Designing a minibinder against an SRPBCC family protein

The target is an SRPBCC family protein from Actinomycetota.

Target sequence: MSRITVSIELNASPARVWEIVEPVERHIDWMADAVAIRFHSDQTRGVGTSFDCDTKVGPIKLTDKMEITHWIPGEAMGVKHSGIVTGTGVFTLSPLDSGNRTQFTWSEKLTFPWWLGGPIGEVIGGGIVLKAIWRRNLKKLKALVEAAPK

Starting binder sequence: MKNLTIEEQEEMFKKLIKGEDSDDPEEIEYRMKVIKKLLSNEKLREKAMKYYYKLEKVYKGENGMDEAELLALAFFLAVISQ

All structures and binding effects here are computed predictions, not experimental findings.

1. We begin with arginine in place of the binder's Phe76, in helix 4. This variant is predicted to bind far more weakly than the starting design. The phenylalanine lies against the target's Phe112, Gly121, Ile124 and Gly125, whereas the arginine variant cannot be placed reliably. Glycines leave room on a helix surface for a broad, nonpolar ring, and losing that fit is the likely cost.

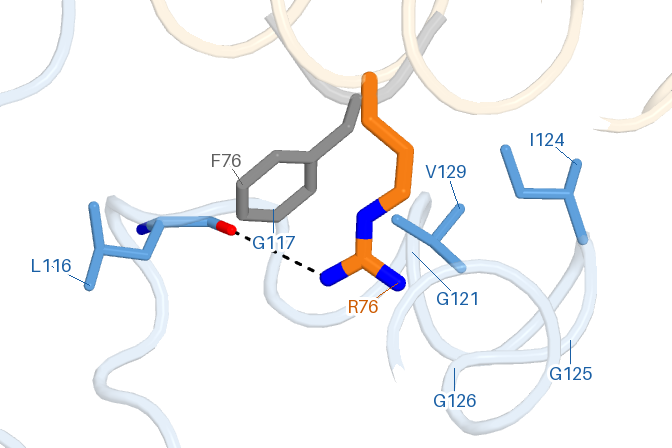
Arginine (orange) in place of Phe76 (gray), with target residues in blue, including Gly121, Ile124 and Gly125. Here and below, any dashes link polar atoms that lie close in one sampled model; only those that persist from model to model count as bonds in the text.

2. Next comes serine in place of Phe75, also in helix 4. The variant is modelled as a much worse binder than the starting design. Phe75 has no lasting contact with the target, yet without it the binding arrangement becomes uncertain. Direct contacts do not explain this; perhaps the ring supports the binder's own fold.

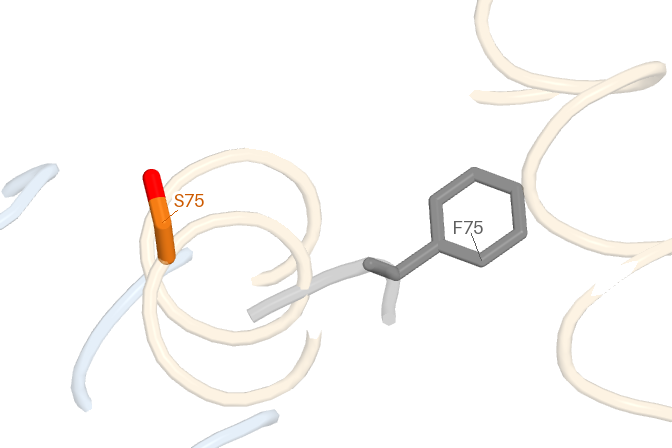
Serine in place of Phe75, with the variant overlaid on the earlier design's pose.

3. With glutamine in place of Met65, in the loop before helix 4, the binder's predicted hold on the target is far weaker. Methionine only grazes the target's Ile133 and Arg136, but the glutamine variant finds no dependable placement. The two side chains are similar in size, which suggests that methionine's nonpolar character matters here.

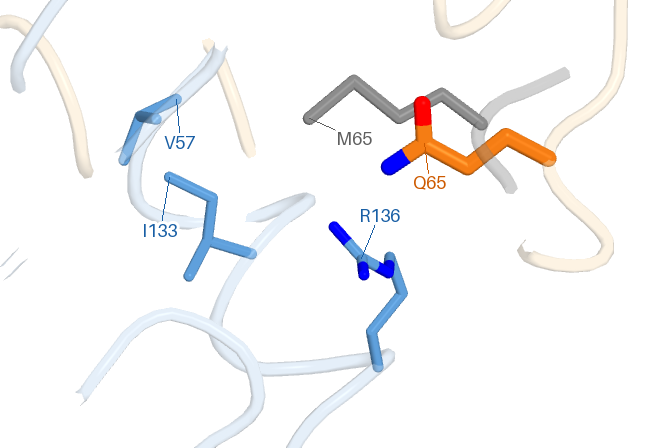
Glutamine in place of Met65, overlaid on the earlier pose, with the target's Val57, Ile133 and Arg136.

4. If we put histidine in place of Glu69, in helix 4, predicted binding goes down. The glutamate rests against the target's Ala132; with histidine, it is unclear how the binder sits. A rigid, mostly neutral ring may suit this spot less well than a flexible acid, particularly with the target's positive Arg136 nearby.

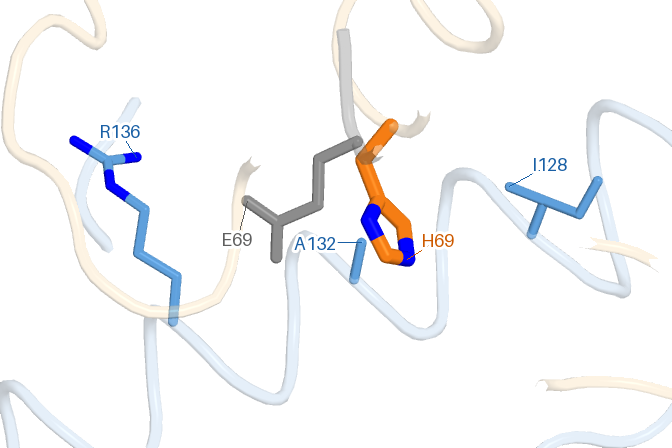
Histidine in place of Glu69, with the target's Ile128, Ala132 and Arg136.

5. Now the binder takes glutamate in place of Lys33, in helix 2. What follows is a predicted gain in binding, and this becomes the best design so far. Neither side chain keeps in touch with the target, and the binder's Asp21 even loses its salt bridge to the target's Lys131. The contacts therefore leave the gain unexplained, though a more negative binder may suit a site bearing lysines and arginines.

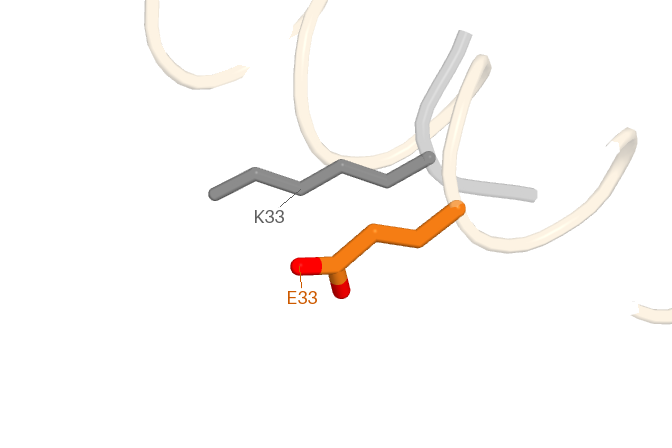
Glutamate in place of Lys33, with no target residue close enough to draw.

6. Carrying Glu33 forward, we try valine in place of Ala72, in helix 4. Against the best design so far, it is expected to bind far more weakly. Alanine just brushes the target's Ile124, Ile128 and Val129, and valine leaves the complex poorly defined. The position seems to need something small, nonpolar and comfortable in a helix, and branched valine is both bulkier and a poorer helix former.

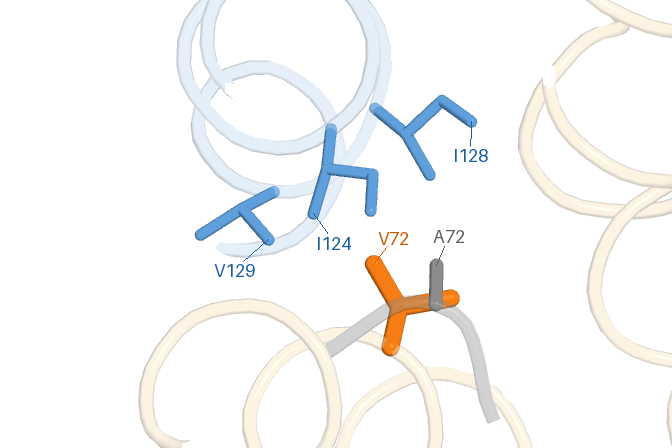
Valine in place of Ala72, with the target's Ile124, Ile128 and Val129.

7. This step puts aspartate in place of Met65 in the loop. The variant is predicted to be a far worse binder than the best design so far. Methionine's light contact with the target's Ile133 and Arg136 gives way to an unresolved arrangement. An acid near an arginine might look attractive, but as with glutamine, giving up a nonpolar side chain appears to matter more.

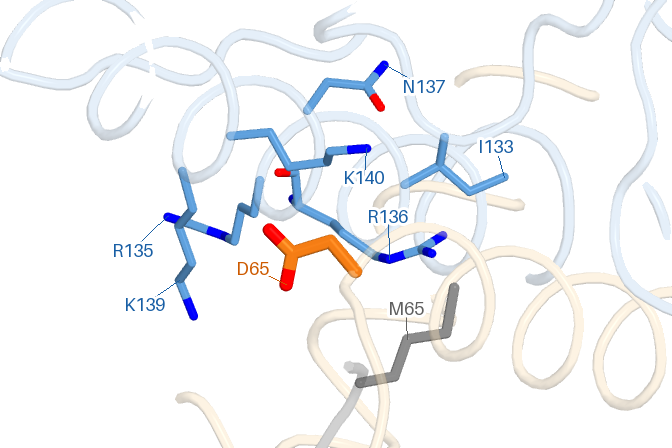
Aspartate in place of Met65, overlaid on the earlier pose, with target residues including Ile133, Arg136 and Lys140.

8. With isoleucine in place of Phe76, in helix 4, the modelled hold on the target is much weaker. In the best design so far, the ring meets the target's Phe112, Gly121, Ile124, Gly125 and Val129. The isoleucine variant has no trustworthy binding position. Being hydrophobic is apparently not enough: a smaller, branched side chain probably cannot cover the surface that the flat ring does.

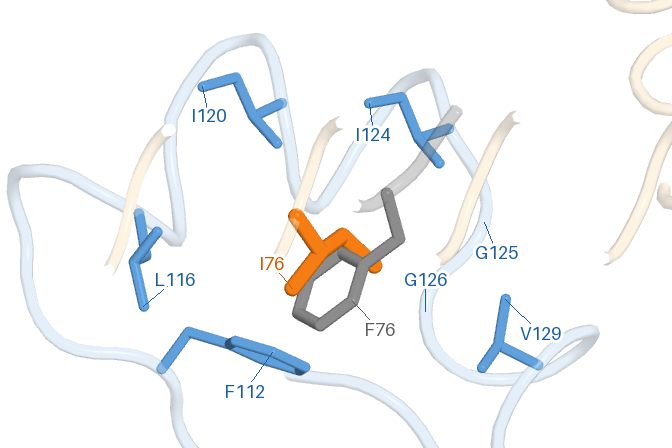
Isoleucine in place of Phe76, with target residues including Phe112, Ile124, Gly125 and Val129.

9. If we put arginine in place of Asp21, in the loop after helix 1, computed binding goes down. Aspartate skims the target's Lys131, while arginine brings its positive charge close to the target's Arg135, so repulsion is a plausible cause. Elsewhere the binder's Tyr51 and Tyr59 gain contacts, its Val79 trades the target's Ile120 for Leu116, and its Leu77 leaves the target's Pro59.

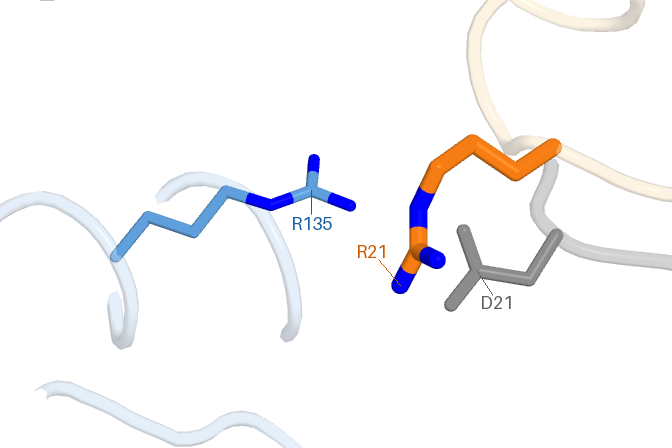
Arginine in place of Asp21 beside the target's Arg135, with the old binder overlaid on the new pose.

10. The binder now takes isoleucine in place of Leu44, in helix 3. The prediction is essentially no net effect on binding. Neither residue engages the target consistently, and exchanging these similar nonpolar side chains seems to be tolerated. The best design so far keeps its leucine.

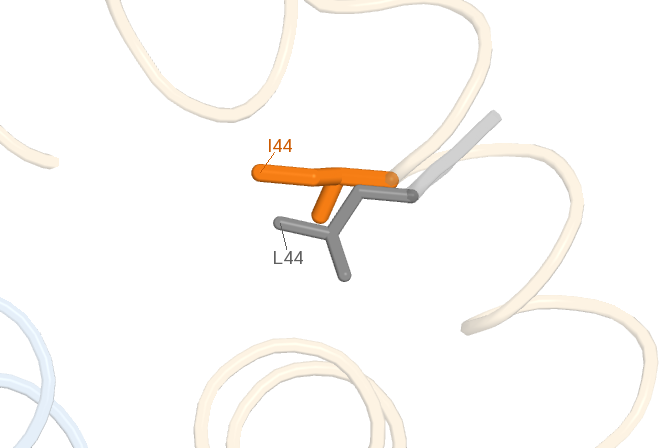
Isoleucine in place of Leu44, with no target residue close enough to draw.

11. Next is aspartate in place of Gly64, in the loop before helix 4. Compared with the best design so far, the variant is predicted to bind far more weakly. Glycine makes only glancing contact with the target's Arg136, and with aspartate no convincing complex emerges. Glycine permits backbone turns that other residues resist, so the swap may disturb the shape of this loop.

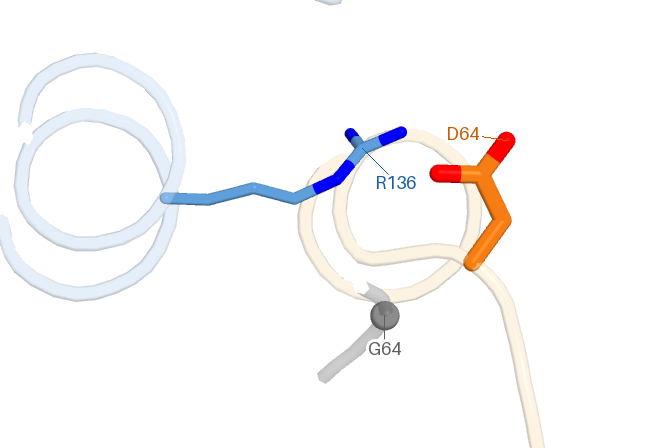
Aspartate in place of Gly64, overlaid on the earlier pose, with the target's Arg136.

12. Near the binder's amino terminus, we put aspartate in place of Asn3. The variant is modelled as a better binder than the best design so far, and we keep it. This loop position stays off the interface before and after. Elsewhere, the binder's Leu16 now meets the target's Ala132, and its Ile17 and Lys18 gain backbone hydrogen bonds to the target's Lys131. The benefit looks indirect, perhaps from a negative charge steadying the start of helix 1.

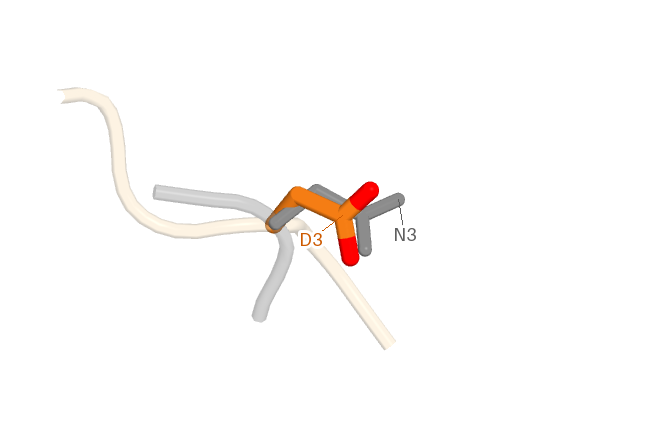
Aspartate in place of Asn3, with no target residue close enough to draw.

13. With proline in place of Glu42, in helix 3, the predicted hold on the target is stronger, so Pro42 joins Asp3 and Glu33. Neither glutamate nor proline has a regular partner on the target. However, the binder's Asp23 and Asn63 gain hydrogen bonds to the target backbone at Thr5 and Ala32, respectively, and its Glu62 forms a salt bridge with the target's Lys56. Meanwhile its Leu16 leaves the target's Ala132, and its Lys18 loses backbone hydrogen bonds to the target's Lys131 and Arg135. Proline may stiffen the local backbone and so adjust the wider fit.

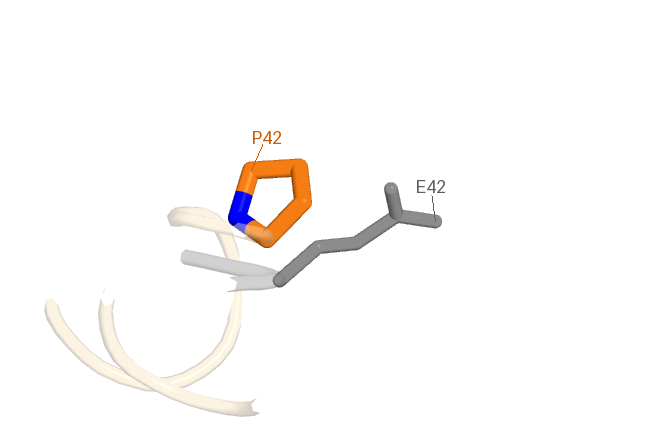
Proline in place of Glu42, with no target residue close enough to draw.

14. If we put aspartate in place of Ala68, in helix 4, expected binding drops sharply. Alanine has no persistent target contact, and the variant's position on the target is in doubt. The contacts offer no explanation, although a charge here could upset the binder's own packing.

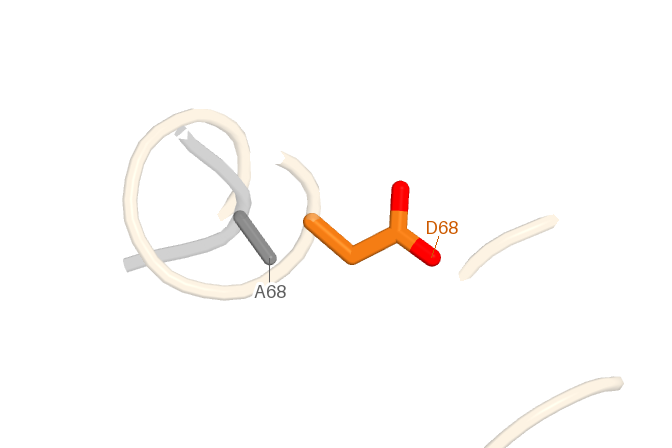
Aspartate in place of Ala68, with no target residue close enough to draw.

15. This step gives the binder leucine in place of Val34, in helix 2. What follows is a large predicted loss of binding. Valine sits against the target's Ile120 and Val123; leucine keeps both and also reaches Pro119. But the binder shifts. Although its Asp21 and Ile35 gain contacts, its Ile17 and Asp23 lose their links to the target's Lys131, and Asp23 releases the target's Thr5. The longer side chain probably nudges the binder out of a better overall fit.

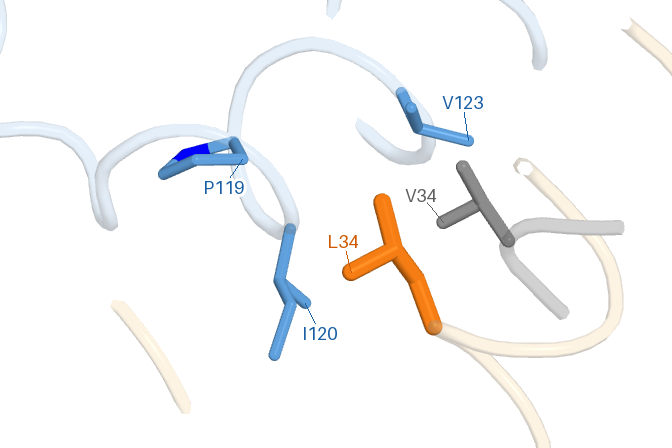
Leucine in place of Val34, with the target's Pro119, Ile120 and Val123.

16. In helix 4, we try tryptophan in place of Ala72. This variant is computed to bind far more weakly than the best design so far. Alanine lightly touches the target's Ile124, Ile128 and Val129, while tryptophan yields no credible placement. Its large rings probably find no room, however hydrophobic the surroundings.

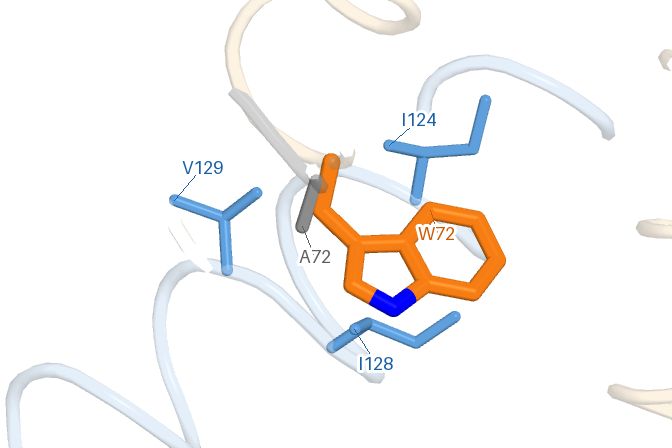
Tryptophan in place of Ala72, with the target's Ile124, Ile128 and Val129.

17. At the same position, we put serine in place of Ala72. The variant is predicted to be a much worse binder than the best design so far. Alanine's faint contacts with the target's Ile124, Ile128 and Val129 disappear, and the binder moves. Its Asp24 and Glu27 pick up the target's Arg3, while its Ile17, Tyr30 and Arg31 lose interactions with the target's Lys131, Val123 and Gly127, respectively. Small size alone seems insufficient, perhaps because a hydroxyl is costly to bury here.

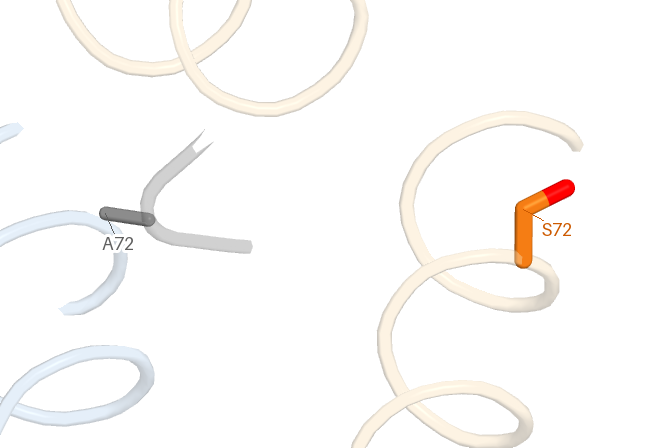
Serine in place of Ala72, with the old binder overlaid on the new pose.

The best design overall comes from step 13, with aspartate in place of Asn3, glutamate in place of Lys33 and proline in place of Glu42. It is predicted to bind far better than the starting design, and its interface is modelled with confidence.

Final binder sequence: MKDLTIEEQEEMFKKLIKGEDSDDPEEIEYRMEVIKKLLSNPKLREKAMKYYYKLEKVYKGENGMDEAELLALAFFLAVISQ

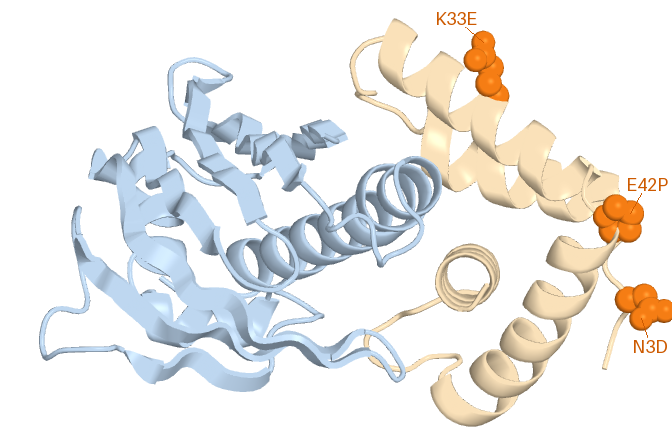
The final complex, with the target pale blue, the binder pale orange, and the binder's Asp3, Glu33 and Pro42 side chains as orange spheres.

So what does this target want? The predictions favor a close nonpolar fit along its helical stretch from Ile120 to Val129. The binder's Phe76 supplies a broad aromatic ring there, and its Ala72 supplies a methyl group for which larger and more polar replacements both fail. Its Phe13, Leu16, Ile17 and Ile35 gather around the target's Ile128, while its Tyr30, Val34, Leu38 and Val79 cover the target's Ile120, Val123 and Ile124. The binder's Leu55, Tyr59, Leu73 and Leu77 extend that packing to the target's Val57 through Ile60. Most of these roles rest on modelled contacts alone.

Around this core, the predictions favor acids facing positive charges: the binder's Asp23, Glu62 and Glu69 pair with the target's Lys131, Lys56 and Arg136, respectively. They also favor keeping the binder's Gly64, Met65, Ala68 and Phe75, despite little or no direct contact. The swaps they advise against include a positive charge at binder position 21, extra length at 34, histidine at 69 and loss of the ring at 76. Every predicted gain here comes from a position off the interface, with the contacting side chains left as they are.